User: The target is Protein required for attachment to host cells, from Rhodobacterales.

Target sequence: MKPVRTLVLIANEKEARLLMNDGAGKGLAELSHFDKATETRYADTPGRSQAAPGAARHGYERPTSEREQNREAFARDVLKITGDAWAAGGYDRFVLSAPPAMLGALRDAMPADLGHALAFDLNKDLLGVAVADLPRHFEDVIVF

Starting minibinder sequence: MEGLSKEELEALAEEYTKELKKKTKEEYELLENRDDPENRKKYDEVKKEIQEINKKRSEVLKALQ

Folding the sequences together gives this model.
Amino acid sequence: MKPVRTLVLIANEKEARLLMNDGAGKGLAELSHFDKATETRYADTPGRSQAAPGAARHGYERPTSEREQNREAFARDVLKITGDAWAAGGYDRFVLSAPPAMLGALRDAMPADLGHALAFDLNKDLLGVAVADLPRHFEDVIVF
Amino acid sequence: MEGLSKEELEALAEEYTKELKKKTKEEYELLENRDDPENRKKYDEVKKEIQEINKKRSEVLKALQ
Repeated sequence: MKPVRTLVLIANEKEARLLMNDGAGKGLAELSHFDKATETRYADTPGRSQAAPGAARHGYERPTSEREQNREAFARDVLKITGDAWAAGGYDRFVLSAPPAMLGALRDAMPADLGHALAFDLNKDLLGVAVADLPRHFEDVIVF
Repeated sequence: MEGLSKEELEALAEEYTKELKKKTKEEYELLENRDDPENRKKYDEVKKEIQEINKKRSEVLKALQ
């Protein structure tokens, strides 16, 4: 009898944790933790003085559109790492938790293999929850 | 969305969530016993149901956003 192996993704718009359960009684083990709050790089400085200074007006920027683009970009980054782990790990099920807007972005960008594997999702931001406390949030879908 | 009120959408989301939890429990049990060929056939059917429920639930949850 082979254990049921579950890949678990916990994400919000700023952070993600990828974890796994290797069967009953094994709890959760963290595979990776990554974070969008990594400093926005200053662009390399060459050419700043050669820029067109008269282009003082880039006009109006829309914070909502930029926020949405950043969310979508982070979702794609998270899903790439998750998909690589899924392909390599021999998992049977995938489970996901994220707040509403991020969950939507993740589902919209999800590759077909992860989407087919998705057993359940939670509409919660669990990044603040210690690993030891995570299992109770998934009691309906994972045997720890 | 298709003329459904917020209350109707919330009721649908709740119903799909209940169905999904029931089916994911069935899926887990079939996976634990996957050596039985009959369970593998049932697993394929249950997995298709989960995918359909996930799709419908996702649409309702988006409409509530």

Expert: All structures and outcomes discussed here are computed predictions, plausible but untested by experiment.

User: What does K47Q do in the binder's second helix?

Expert: It is predicted to leave binding about the same, so the template, the best design so far, keeps Lys47. The lysine hydrogen-bonds to the target backbone at His116 and Ala117. Glutamine holds only the His116 bond, though new contacts from the first helix may compensate.

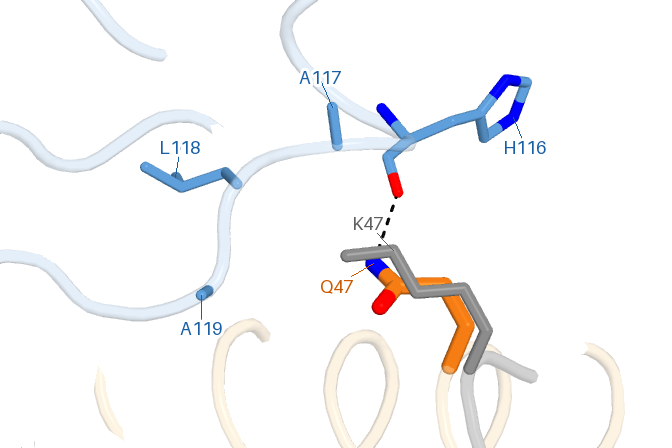
K47Q beside target His116 and Ala117, with the old side chain gray, the new one orange and target residues blue. Throughout, dashed lines are the polar contacts of just the one model drawn; some don't hold up in repeat predictions, and the text doesn't count them.

User: And Y28D, in the first helix?

Expert: This change is predicted to impair binding and is dropped. Tyr28 lies against the target's Val4, Arg93 and Val143. Aspartate keeps Val4 and forms a salt bridge with Arg93, which apparently cannot replace the ring's broad surface.

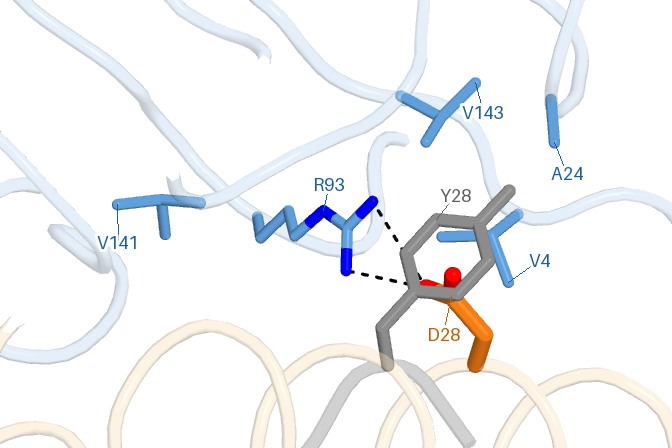
Y28D with target Val4, Arg93 and Val143.

User: What about E27Y next door?

Expert: Binding is predicted to diminish sharply, so Glu27 stays. Tyrosine removes the charge that pairs with the target's Arg93 and adds bulk. Either could matter, but the variant cannot be placed reliably on the target.

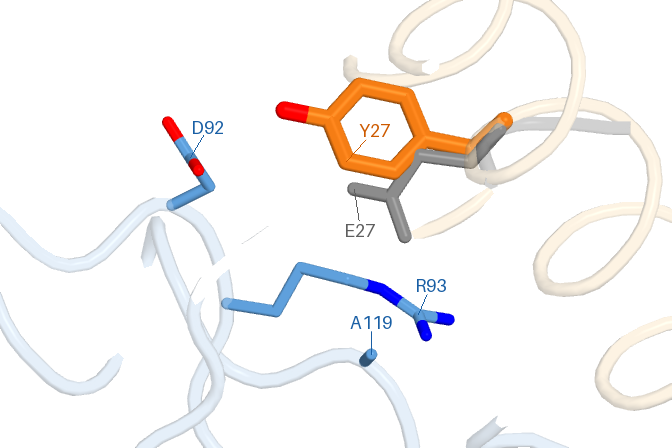
E27Y overlaid on the template's pose, near target Asp92, Arg93 and Ala119.

User: How does L20V fare in the same helix?

Expert: Predicted binding hardly moves, and the template stands. Both side chains touch the target's Phe120, suggesting that a smaller hydrophobic group suffices here.

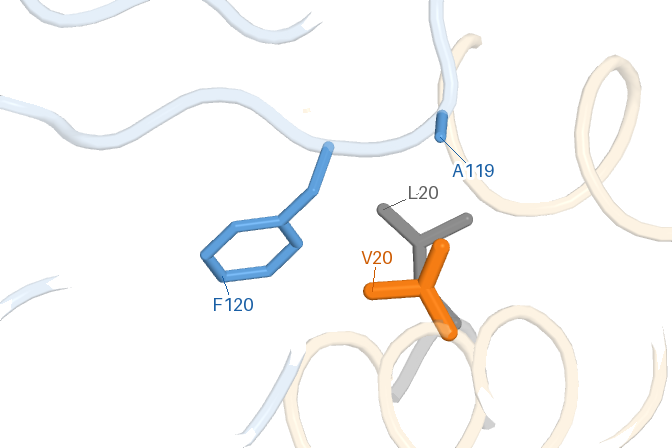
L20V beside target Ala119 and Phe120.

User: What happens with L61Q, late in the second helix?

Expert: It is predicted to improve binding, and this variant becomes the template. Leucine has no stable target contact, whereas glutamine hydrogen-bonds to the target's Arg107. A polar amide probably suits this charged neighbor better.

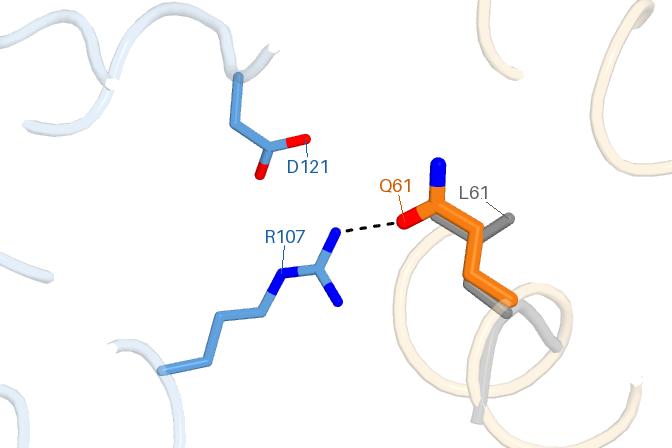
L61Q with target Arg107 and Asp121.

User: And E32D, in the first helix?

Expert: No real difference is predicted, so Glu32 remains. Either acid only grazes the target's Met1 and Val4, which may explain why length matters little.

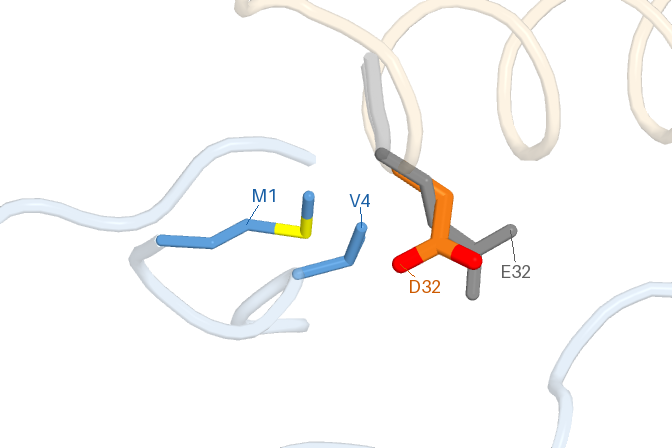
E32D near target Met1 and Val4.

User: What if K21Q in the first helix comes with R34Q in the connecting loop?

Expert: Together they are predicted to impair binding severely, and neither is kept. Gln21 still touches the target's Asp140 but lacks lysine's salt bridge to it. Gln34 gives up arginine's salt bridge to target Asp92 and its hydrogen bonds to the backbone of Lys2 and Pro3. Lost charge pairing is a likely cause, though this variant cannot separate the two changes.

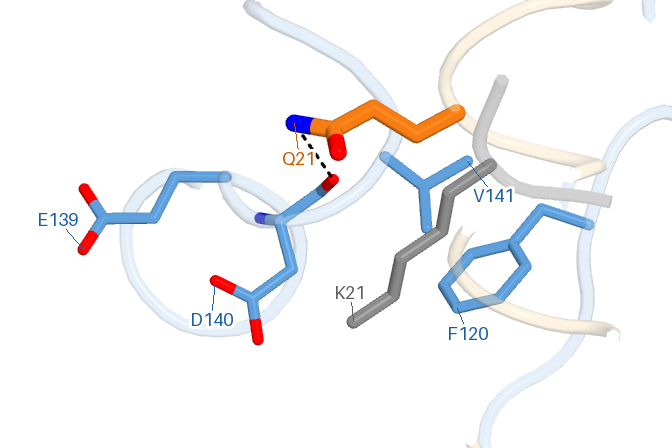
K21Q with target Phe120, Asp140 and Val141.

User: What does L31W do, near the end of the first helix?

Expert: Tryptophan is predicted to diminish binding greatly, so Leu31 stays. Leucine nestles among the target's Val4, Asp92 and Arg93. The variant has no dependable docked arrangement, perhaps because the double ring is too large for that space.

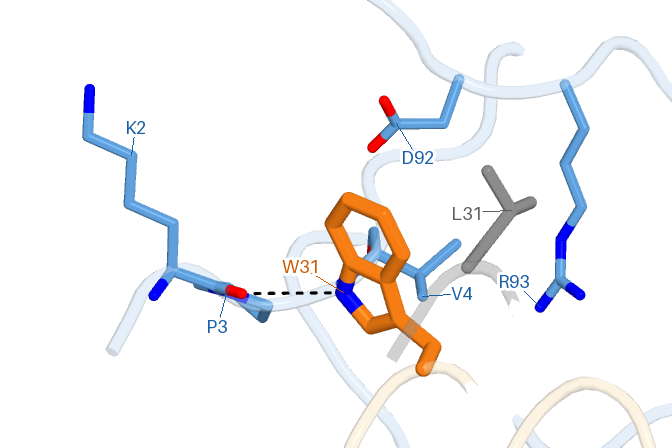
L31W among target Val4, Asp92 and Arg93.

User: How about L20F together with Y28L?

Expert: The pair is predicted to impair binding heavily and is discarded. In the template, Leu20 meets target Phe120, while Tyr28 covers target Val4, Arg93 and Val143. The variant's placement is too uncertain to show whether adding one ring or removing the other does the harm.

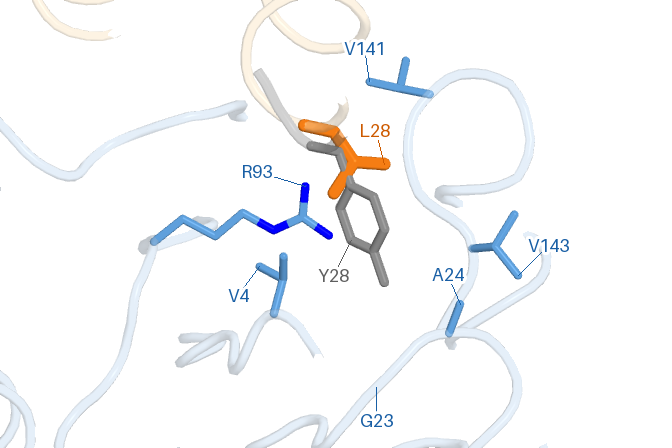
Y28L near target Val4, Arg93 and Val143.

User: And L31M?

Expert: Methionine is predicted to diminish binding, leaving the template unchanged. It reaches the same target residues as leucine, but binder Lys47 loses its bonds to the target backbone at His116 and Ala117. The flexible, unbranched chain may seat the binder differently.

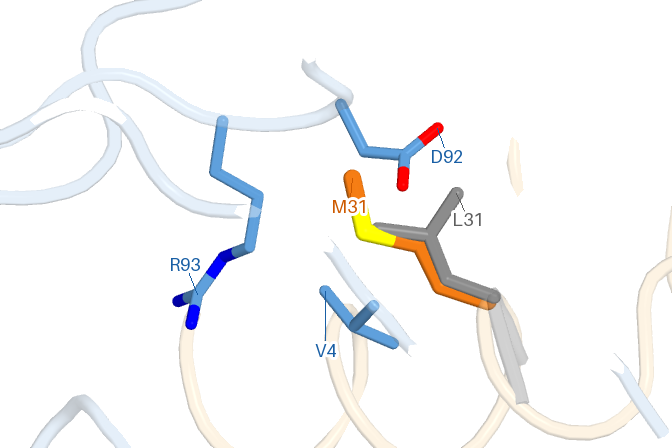
L31M with target Val4, Asp92 and Arg93.

User: What about L31F?

Expert: This change is predicted to impair binding drastically and is rejected. Leucine's fit against target Val4, Asp92 and Arg93 gives way to an uncertain placement. As with tryptophan, a rigid ring seems hard to accommodate.

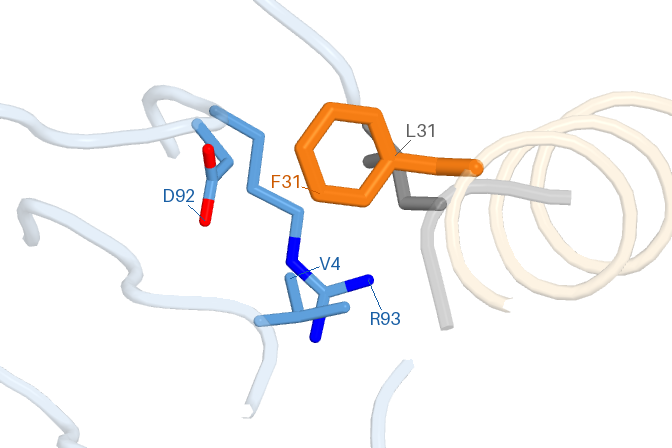
L31F beside target Val4, Asp92 and Arg93.

User: What comes of R57Y in the second helix?

Expert: It is predicted to diminish binding steeply, so Arg57 remains. Despite lying near the target's similarly charged Arg107, this arginine grips target Asp121 through a salt bridge and a backbone hydrogen bond. Neutral tyrosine only brushes Asp121, and some first-helix contacts disappear too, suggesting that Arg57 is an anchor.

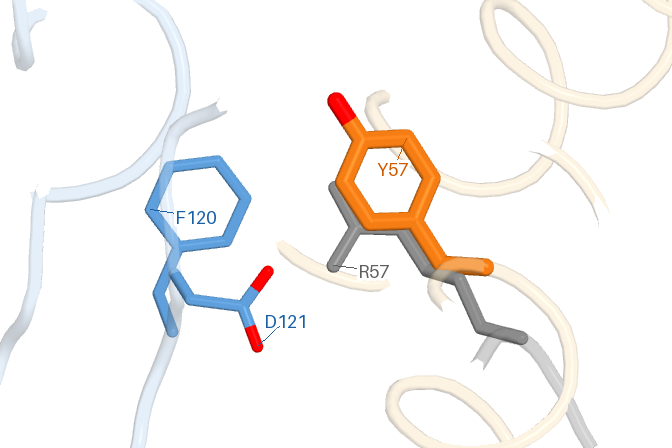
R57Y with target Phe120 and Asp121.

User: And S58A, one position along?

Expert: Alanine is predicted to boost binding and joins the template. It still rests against the target's Arg107 but loses serine's hydrogen bond there, so the contacts do not explain the gain. Alanine's greater preference for helices may contribute.

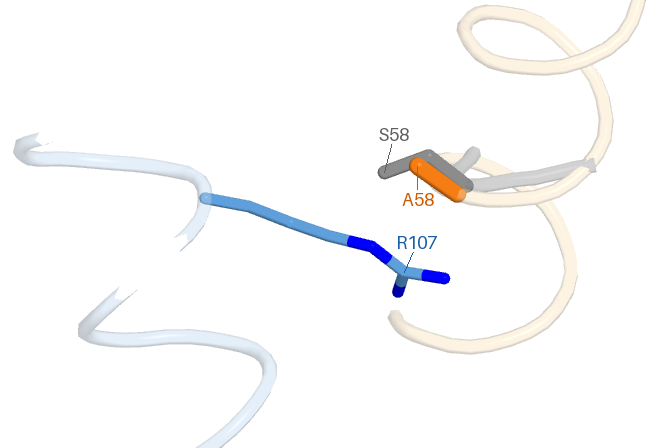
S58A beside target Arg107.

User: How does E27D fare?

Expert: The shorter acid is predicted to impair binding and is not adopted. In this template, Glu27 only skims the target's Arg93 and Ala119, and aspartate skims just Arg93. Binder Arg34 and Lys47 lose hydrogen bonds to the target backbone, so the cost may be indirect.

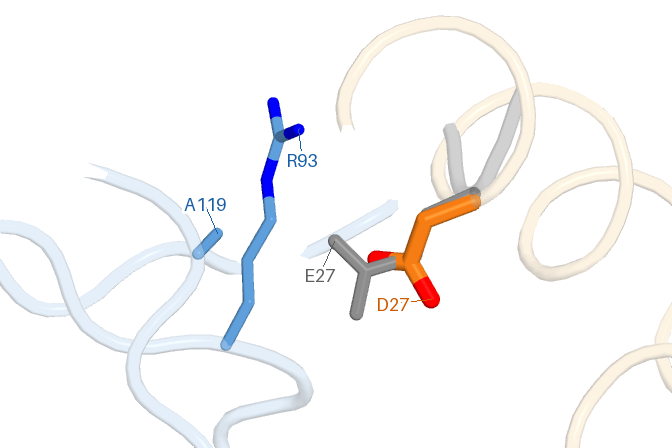
E27D near target Arg93 and Ala119.

User: What does R34E do in the loop?

Expert: Reversing the charge is predicted to diminish binding, so Arg34 stays. Glutamate finds a salt bridge with the target's Lys2. That appears a poor trade for arginine's pairing with target Asp92 and its backbone bonds at Lys2 and Pro3.

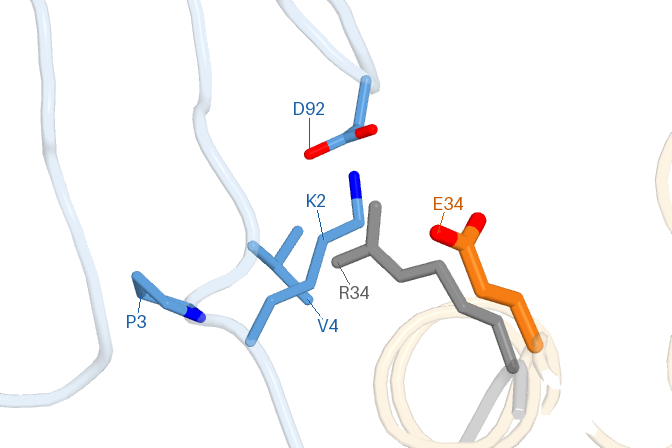
R34E with target Lys2, Pro3 and Asp92.

User: What about Q51M and N54H together, in the second helix?

Expert: They are predicted to improve binding, and both enter the template. Met51 stays against the target's His116, without glutamine's backbone bond. His54 preserves asparagine's bond to the backbone of target Leu118 and adds packing against Leu118 and Phe120. Binder Lys47 also gains contacts with target His116 and Leu118. Fuller coverage of hydrophobic surface may help, but neither change can be credited alone.

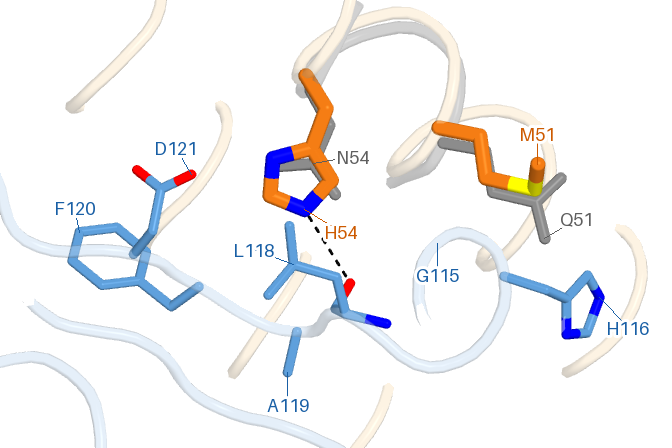
Q51M and N54H with target His116, Leu118 and Phe120.

User: And L31Q?

Expert: Glutamine is predicted to impair binding and is set aside. Leu31 now touches the target's Val4 and Asp92, while glutamine keeps Val4 and hydrogen-bonds to the Asp92 backbone. With methionine and both aromatics also falling short, the site seems to favor leucine's compact, branched, nonpolar shape.

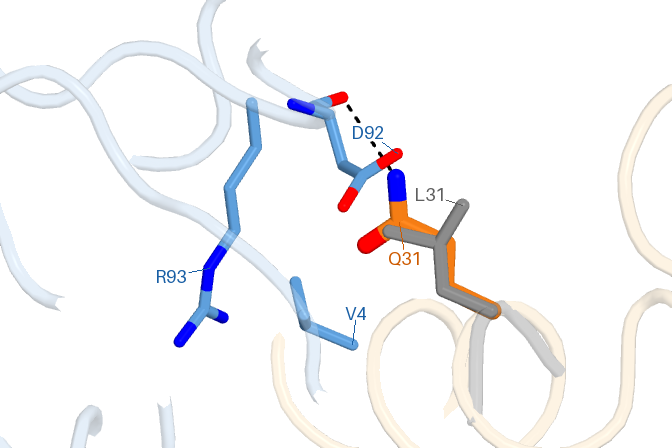
L31Q among target Val4, Asp92 and Arg93.

User: What happens when L20A accompanies Y28L?

Expert: The combination is predicted to diminish binding, so the template holds. Ala20 still meets the target's Phe120, while Leu28 keeps target Val4 but loses Arg93. Binder His54 also moves its backbone bond from target Leu118 to Ala119. The smaller side chains probably fill the interface less well, though their separate effects are unknown.

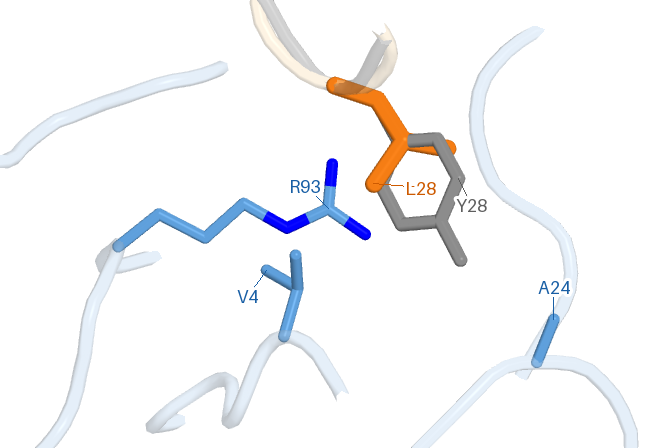
Y28L with target Val4, Ala24 and Arg93.

User: How about K21V?

Expert: Binding is predicted to stay essentially level, and Lys21 is retained. Valine keeps contact with the target's Phe120 and Val141 but loses the Asp140 salt bridge. That bridge therefore looks dispensable, hinting that R34Q mattered more in the earlier pairing with K21Q, although the template and substitution differ.

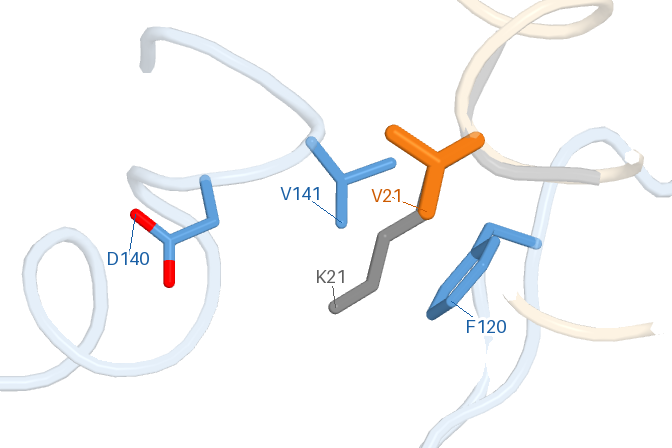
K21V beside target Phe120, Asp140 and Val141.

User: Which design comes out best overall?

Expert: The template carrying Q51M, N54H, S58A and L61Q does. Together these changes are predicted to boost binding greatly over the start, with a confidently modelled interface.

Final sequence: MEGLSKEELEALAEEYTKELKKKTKEEYELLENRDDPENRKKYDEVKKEIMEIHKKRAEVQKALQ

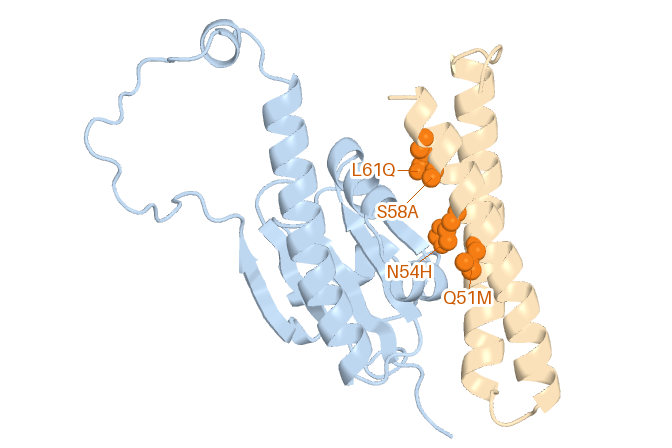
The final complex, with the target pale blue, the binder pale orange and side chains that differ from the start as orange spheres.

User: What does this target want from a binder?

Expert: On the binder's first helix, the predictions favor well-fitted packing: Leu31 against target Val4 and Asp92, and the Tyr28 ring against target Val4 and Arg93. Glutamate is preferred at position 27. Positions 20 and 21, beside target Phe120, each tolerate valine. Arginine is favored at binder positions 34 and 57, where it pairs with target Asp92 and Asp121, respectively, and also bonds to the backbone.

Along the second helix, the predictions favor Met51 and His54 together over the target's His116, Leu118 and Phe120, with a small Ala58 and a polar Gln61 facing target Arg107. Binder position 47 accepts lysine or glutamine as a hydrogen-bond donor to the target backbone.

The predictions argue most strongly against aromatic rings at binder positions 27, 31 and 57. They also disfavor acids at 28 and 34, a shorter acid at 27, and methionine or glutamine at 31. A new salt bridge or hydrogen bond is not expected to help when it displaces a side chain that already fits better.